# Fitting a minibinder to a plant Alba-like protein

Covering a surface of mixed chemistry is a trade: nonpolar side chains benefit from leaving water, while polar ones need new partners to replace it. The site here, on a DNA/RNA-binding protein Alba-like domain-containing protein from green plants (Viridiplantae), poses that problem across a helix and neighboring strands, where hydroxyl, aliphatic and charged groups lie close together.

Target sequence: MSGGDMAAQAGGDAQQQQQQAVGGNRIQVSSSKKPLFFYVNLAKKYMQQHGDVELSALGLAISTVVTIAEILKNNGLAVEKKIRTSTVEIIDETKARPIQKAKIEIVLGKTDKFEELMAANVGDANAGDGEEQT

Starting binder, 69 residues: SEEEEEEAIEDLKILGKNRPSKKALFAILEALFAEGLKSKRIRKELKKIAKKNPKFKKDFEEELKKLSQ

Computed backbone of the complex, before any changes:
Amino acid sequence: MSGGDMAAQAGGDAQQQQQQAVGGNRIQVSSSKKPLFFYVNLAKKYMQQHGDVELSALGLAISTVVTIAEILKNNGLAVEKKIRTSTVEIIDETKARPIQKAKIEIVLGKTDKFEELMAANVGDANAGDGEEQT
Amino acid sequence: SEEEEEEAIEDLKILGKNRPSKKALFAILEALFAEGLKSKRIRKELKKIAKKNPKFKKDFEEELKKLSQ
């Protein structure tokens, strides 16, 4: 119902519950920080824990988010529930003009085979230091 | 930067092997267009992906031409 924070702080029915929901299933991908399969594994972990995972990125990191999503869909682990592209303006007080950045948001859900396929990788645990906030 | 470009190129190579959907490809084009796509290397990788996806190759290559004007 409250969904915590489905839309960037739009609904705070119970503000204390909002912290848990905001960090629960969202991955914000940045370029040049982590290898691709770090995010692939983190997305698998979030789908296992929460059912769905939301991926987002700005700029060139969008290629990473799309690639993560396509890998998971092609492996049979995920279905694409939503894909949204937009252009956002970043207003920086130190700059005369706003900077336009491309943004993507993808929501992936589990397939019928998700649990079977995850079980096939028994013992294949990679300790990811996942970033769970926005 | 060159590091960001190298990462994007590696991602696109992986994406091409995974037979991306039309939605995914056009999302990347739209996003990279907003970034003022100037990299010949990134455009080259996108052309390779378009050749592997004949269903929308013509539309995809038309969008690539718009980005290179």

The binder presents helix 1, a loop and helix 2 to the site. Nothing here is measured: all structures and binding effects are computational predictions. Each design mutates the template, meaning the best design so far, and is compared with it.

## A31->G

One would expect the A31->G variant to bind about as tightly as the template. In helix 2, A31 rests against target I62, whereas glycine only grazes I62 and A102. Binder E35 also loses its hydrogen bond to the target's A102 backbone. The methyl group appears dispensable, but the template stays.

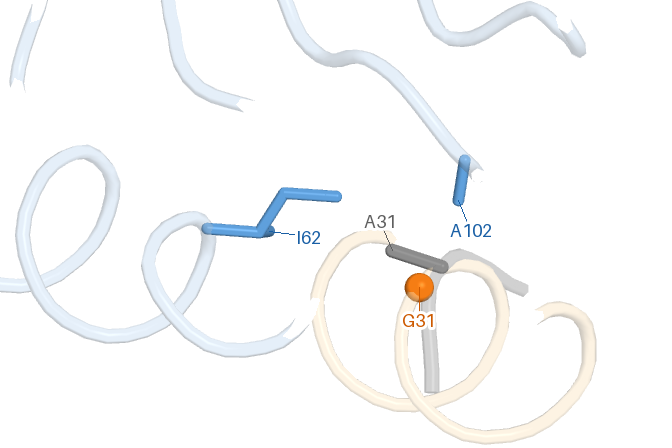
A31->G beside target I62 and A102, with the old side chain gray, the new one orange and target residues blue. These views use one predicted model apiece and draw its polar contacts as dashes; the text goes by what most predictions agree on, which may be fewer bonds.

## D11->E/L12->F/A24->P

A quick pass on D11->E/L12->F/A24->P predicts weaker binding. In the template, D11 of helix 1 hydrogen-bonds to target S63 and T64, L12 skims S63, and A24 of helix 2 meets E70. The variant has no reliable pose to inspect. Proline may disturb helix 2, but the three effects cannot be separated.

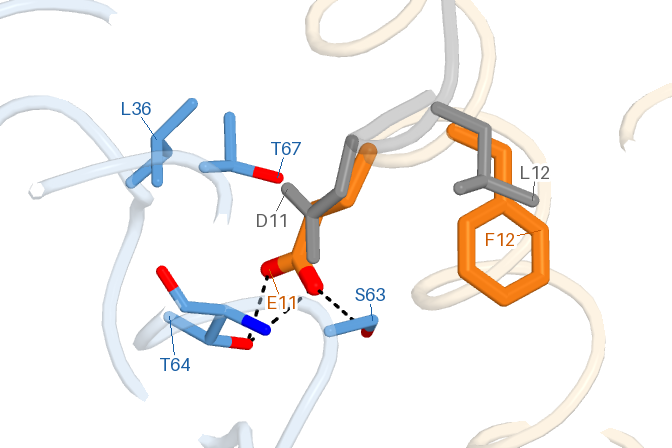
D11->E/L12->F near target L36, S63, T64 and T67.

## R19->E

The binder receives R19->E, and the predicted outcome is essentially no change. Either loop residue only brushes target E70 and N74, which probably explains why reversing the charge matters so little. Binder E35 again loses its backbone partner, and the template is retained.

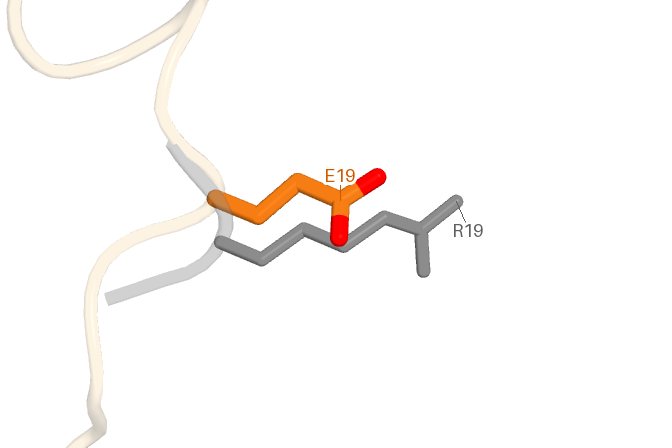
R19->E, with no target residue close enough to draw.

## A8->V/N18->R

Variant A8->V/N18->R gives a predicted gain in affinity. In helix 1, valine reaches target L60, where alanine merely approached S63. In the loop, arginine gives up asparagine's hydrogen bonds to target N74 but lies along E70, I71 and N74. Broader packing may outweigh the lost bonds, though neither mutation is tested alone. This design becomes the template.

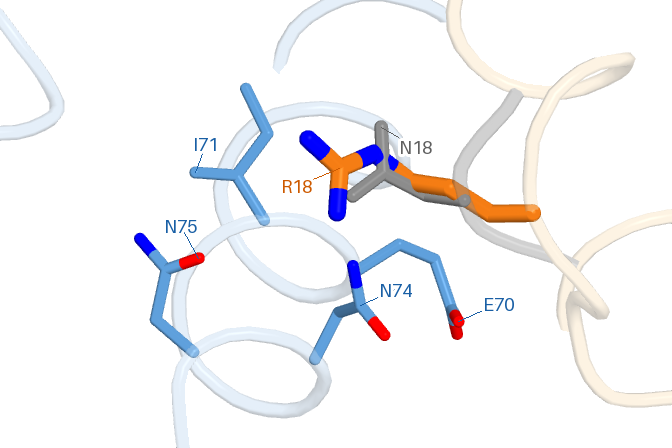
N18->R among target E70, I71, N74 and N75.

## A31->I

In the computational screen, A31->I is predicted to weaken binding sharply. Isoleucine keeps target I62 and adds I104, but binder L15 and A24 lose V66, and I28 loses S63. Since glycine is tolerated here, a likely reading is that extra bulk props the binder away from the target helix.

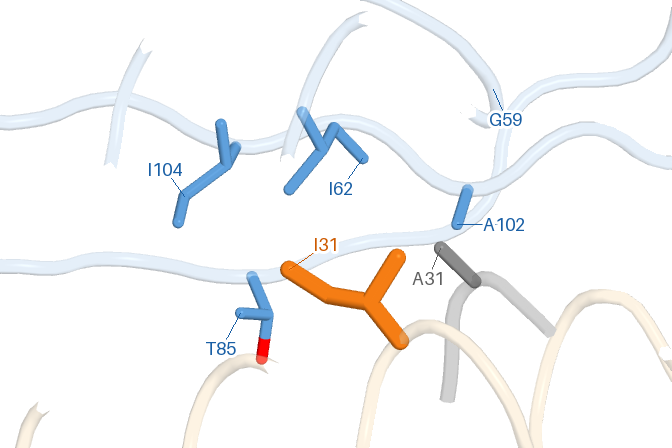
A31->I amid target G59, I62, T85, A102 and I104.

## D11->Y/S21->Q/E35->G

One would expect D11->Y/S21->Q/E35->G to bind far more weakly than the template. It replaces D11, which hydrogen-bonds to target S63 and T64, the peripheral loop residue S21, and E35 of helix 2, which forms a salt bridge with target K101. Removing polar anchors from both helices could be responsible, but no dependable pose emerges to check this.

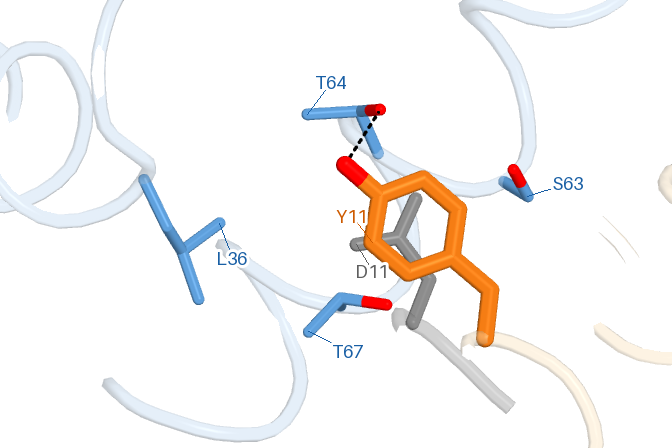
D11->Y near target L36, S63, T64 and T67.

## A24->D

At first pass, A24->D seems to hurt predicted binding badly. Aspartate preserves alanine's contact with target V66 and even pairs with K73, but it brings a negative charge close to E70 and E80. Repulsion and the cost of stripping water from a carboxylate probably outweigh the new salt bridge.

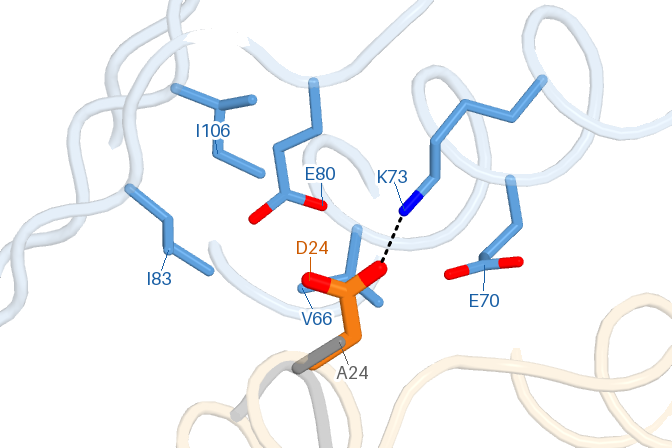
A24->D with target V66, E70, K73, E80, I83 and I106.

## E35->L

The next change is E35->L, and the computed outcome is a steep decline. Leucine packs against target G59 and L60 just as glutamate does, but cannot form the salt bridge to K101. With that packing preserved, the missing charge is the likeliest cause.

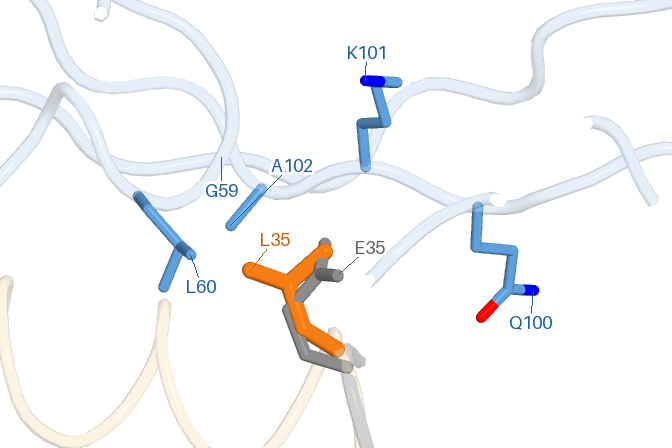
E35->L beside target G59, L60, Q100, K101 and A102.

## E7->Q

Variant E7->Q shows no real change in predicted affinity. This helix 1 glutamate lies at the fringe of target S31, S32 and K33, and glutamine only skirts T64. Neither engages firmly in these models, so E7 remains.

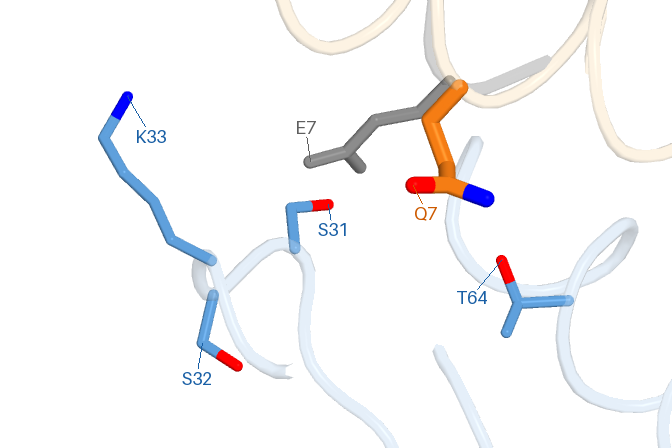
E7->Q near target S31, S32, K33 and T64.

## R18->Q/A24->R

The screen predicts that R18->Q/A24->R weakens binding. Q18 stays against target E70 and I71 and regains hydrogen bonds to N74. R24 extends beyond V66 to I83 and I106 and forms salt bridges with E70 and E80, though it approaches the positive K73. These attractive-looking contacts do not explain the decline. Crowding at position 24 is possible, as is a cost from losing R18.

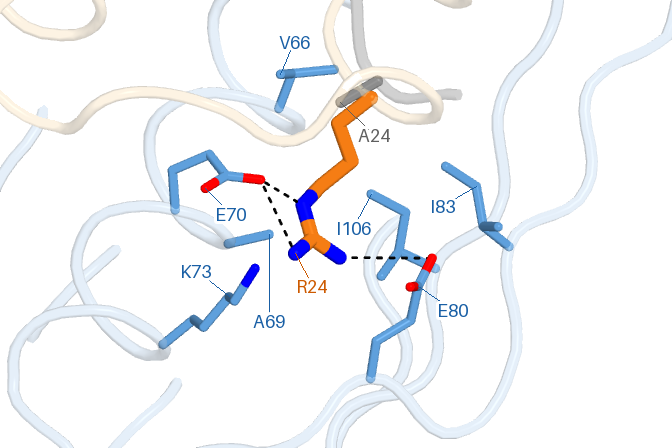
A24->R among target V66, E70, K73, E80, I83 and I106.

## E3->D/P20->K/A31->P

One would expect E3->D/P20->K/A31->P to bind much more weakly than the template. D3 in helix 1 keeps the salt bridge to target K33, and P31 still meets I62, but K20 loses the loop proline's packing against E70. Binder I14, R18 and K23 also shed contacts. Removing a loop proline while placing one inside a helix may distort the backbone, although no single mutation can be blamed.

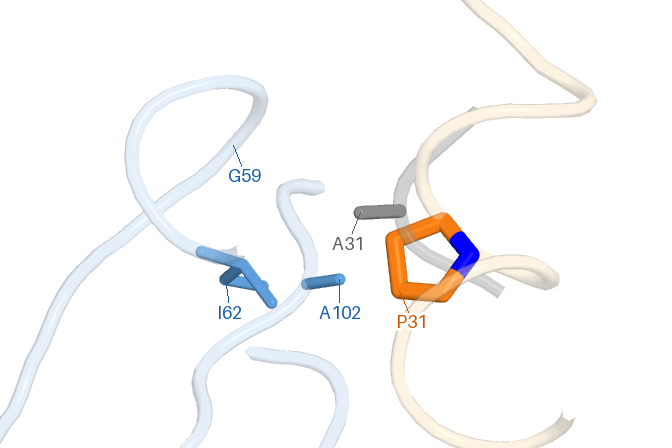
A31->P beside target G59, I62 and A102.

## D11->L

A quick look at D11->L suggests poorer predicted binding. Leucine covers target S63, T64 and T67 as aspartate does, but offers no hydrogen bonds, and binder I14 slips off I71. Covering hydroxyl groups without giving them a partner is probably the cost.

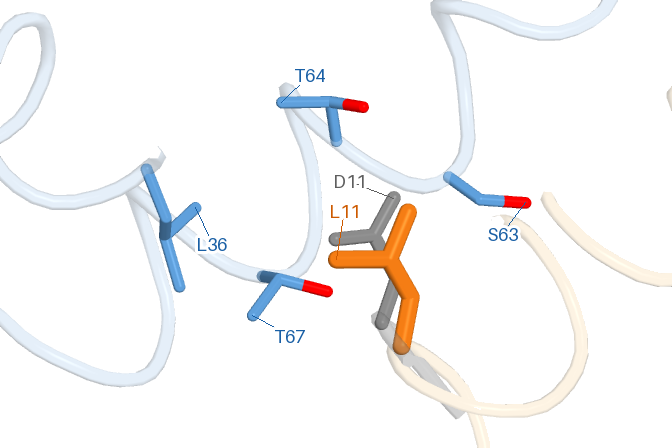
D11->L facing target S63, T64 and T67, with L36 nearby.

## D11->I

The binder takes D11->I, and the modelled result is a decline. Isoleucine loses the same hydrogen bonds and packs only against target S63, while binder I14 again leaves I71. Two differently shaped nonpolar residues both fall short, suggesting that polarity matters here.

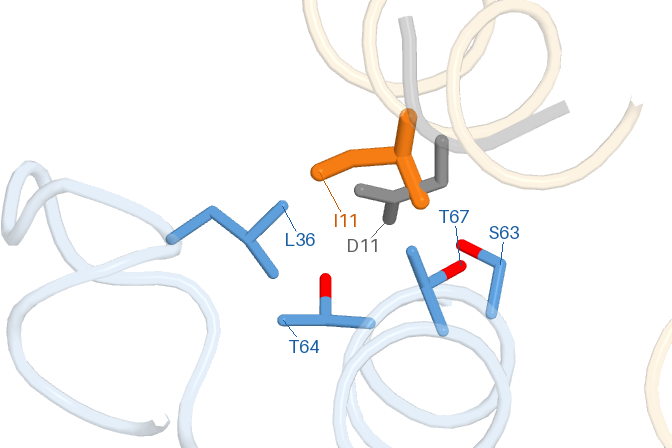
D11->I near target L36, S63, T64 and T67.

## I14->Y

Variant I14->Y brings a gain in computed affinity. Tyrosine keeps this helix 1 position's contacts with target T67 and I71 and adds E70. Its broad ring plausibly covers more of the target helix, since even a glutamate offers methylene groups to pack against. Y14 joins the template.

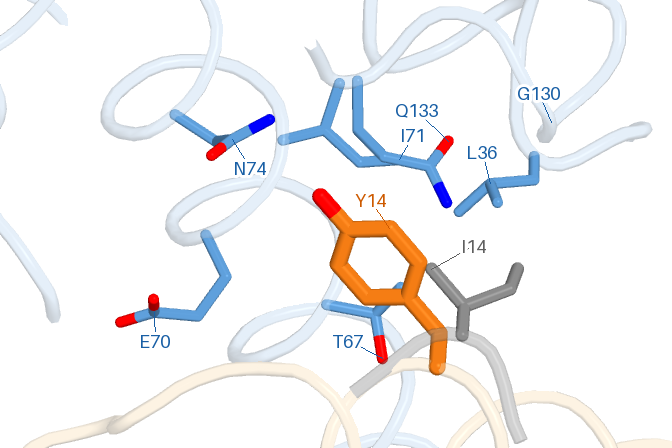
I14->Y with target residues including L36, T67, E70, I71 and N74.

## D11->N/S21->K/E35->D

In the screen, D11->N/S21->K/E35->D is predicted to strengthen binding. N11 preserves hydrogen bonds to target S63 and T64 without a charge. K21 reaches from the loop to form a salt bridge with E80 and pack against I83, both of which serine hardly touches. D35 keeps L60 and its negative charge, though the K101 salt bridge is absent in this model. Elsewhere, binder E7 gains a hydrogen bond to T64, and A27 meets T85. The lysine is an appealing explanation, but the credit is shared, and all three mutations carry forward.

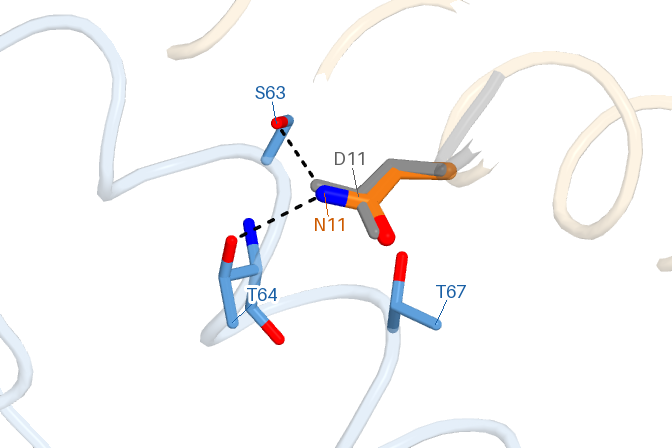
D11->N facing target S63, T64 and T67.

## R19->K

One would expect R19->K to bind about as well as the template. Both side chains only graze target E70, consistent with the earlier indifference to charge here. Binder V8 loses L60 with no apparent penalty, and R19 stays.

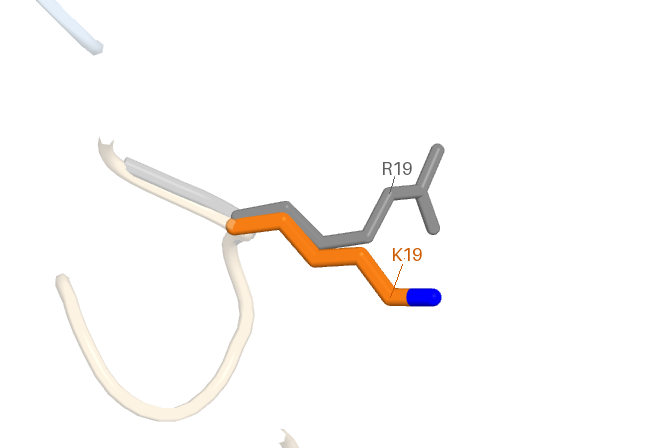
R19->K, with no target residue near enough to show.

## A24->V/L32->V

On a quick pass, A24->V/L32->V seems to hurt predicted binding. V24 still contacts target V66, and V32 in helix 2 moves onto L60, which leucine barely reaches. However, binder P20 loses E70 and I28 loses V66. Valine branches close to the backbone and may fit poorly at either position.

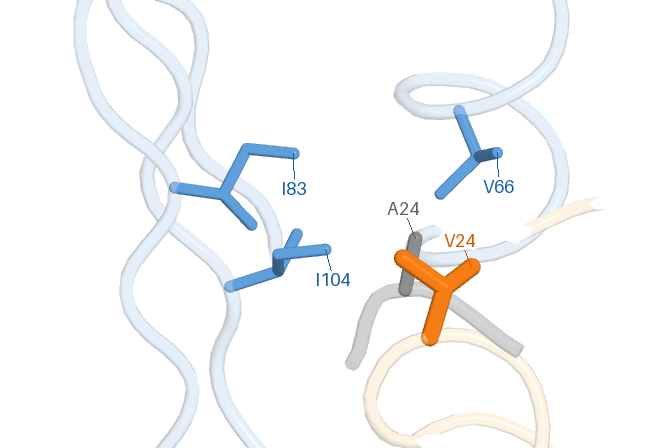
A24->V beside target V66, I83 and I104.

## A34->M

The change A34->M yields a predicted improvement. Alanine, late in helix 2, hardly reaches target Q100, whereas methionine lies across T87, Q100, K101 and A102. Its long, flexible side chain seems to fill unused space over the strands. Although binder V8 loses its L60 contact, this design becomes the template.

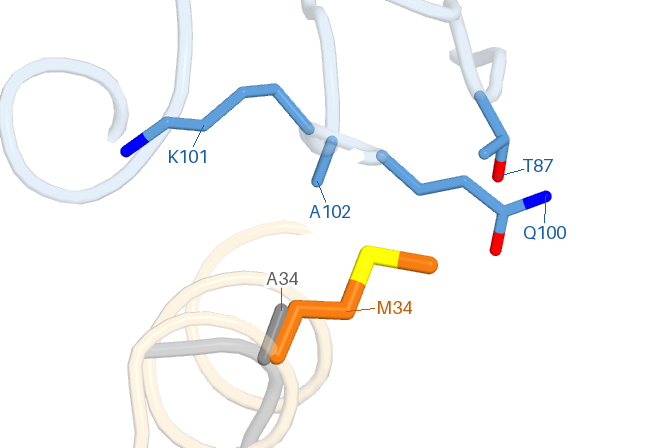
A34->M against target T87, Q100, K101 and A102.

## A27->Q

Variant A27->Q shows a large loss in predicted affinity. Alanine in helix 2 sits against target T85, while glutamine contacts I83 instead. Some packing is gained elsewhere, but binder E7 and N11 lose hydrogen bonds to T64 and T67, and Y14 leaves E70. The longer side chain probably shifts the whole binder, so A27 stays.

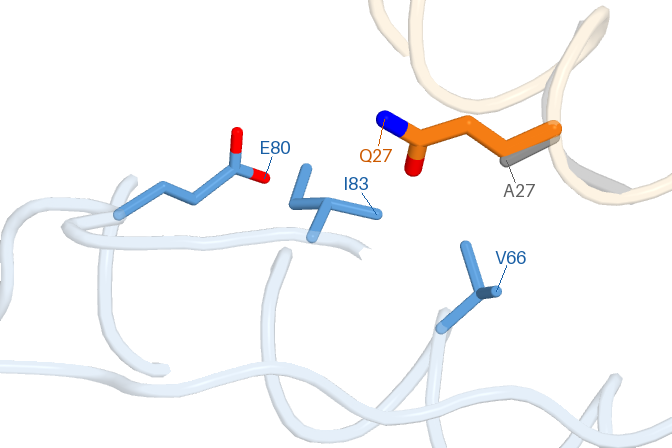
A27->Q near target V66, E80 and I83, with the old binder laid onto the new pose.

## The resulting design

The best design carries A8->V/D11->N/I14->Y/N18->R/S21->K/A34->M/E35->D and is predicted to bind far better than the starting binder. In its confidently modelled interface, N11 hydrogen-bonds to target S63, T64 and T67, while R18, K21 and D35 form salt bridges with target E70, E80 and K101, respectively.

Final binder sequence: SEEEEEEVIENLKYLGKRRPKKKALFAILEALFMDGLKSKRIRKELKKIAKKNPKFKKDFEEELKKLSQ

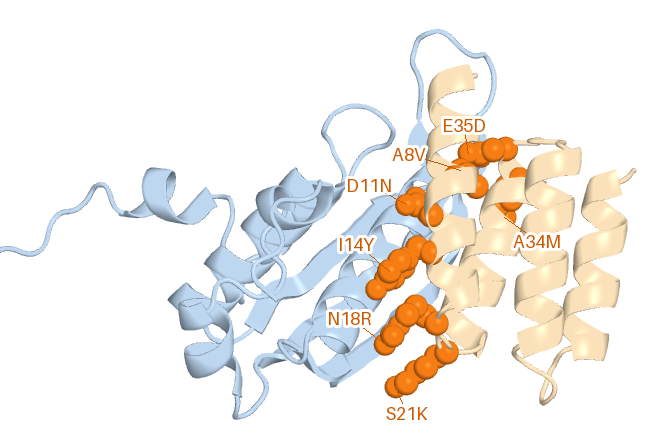
The whole final complex, with the target pale blue, the binder pale orange and side chains that differ from the start as orange spheres.

## What this target wants

The predictions favor a compact hydrogen-bonding residue, asparagine or aspartate, at binder position 11, facing the target's hydroxyl groups. Nearby, binder L15 and I28 cover target V66. Larger side chains pay off as tyrosine at 14, over the target helix, and methionine at 34, over the strands.

The preferred charges complement the target: an acid at 35 near K101, and positive residues at 18 and 21 near E70 and E80, although those two are supported only in combination with other mutations. Position 19 appears indifferent to charge.

Along helix 2, the models favor small residues at 24, 27 and 31. They argue against bulk at those positions, an acid at 24, nonpolar replacements at 11 or 35 and, less certainly, new prolines in the helix. A new contact is worth having when the rest of the interface can stay seated around it.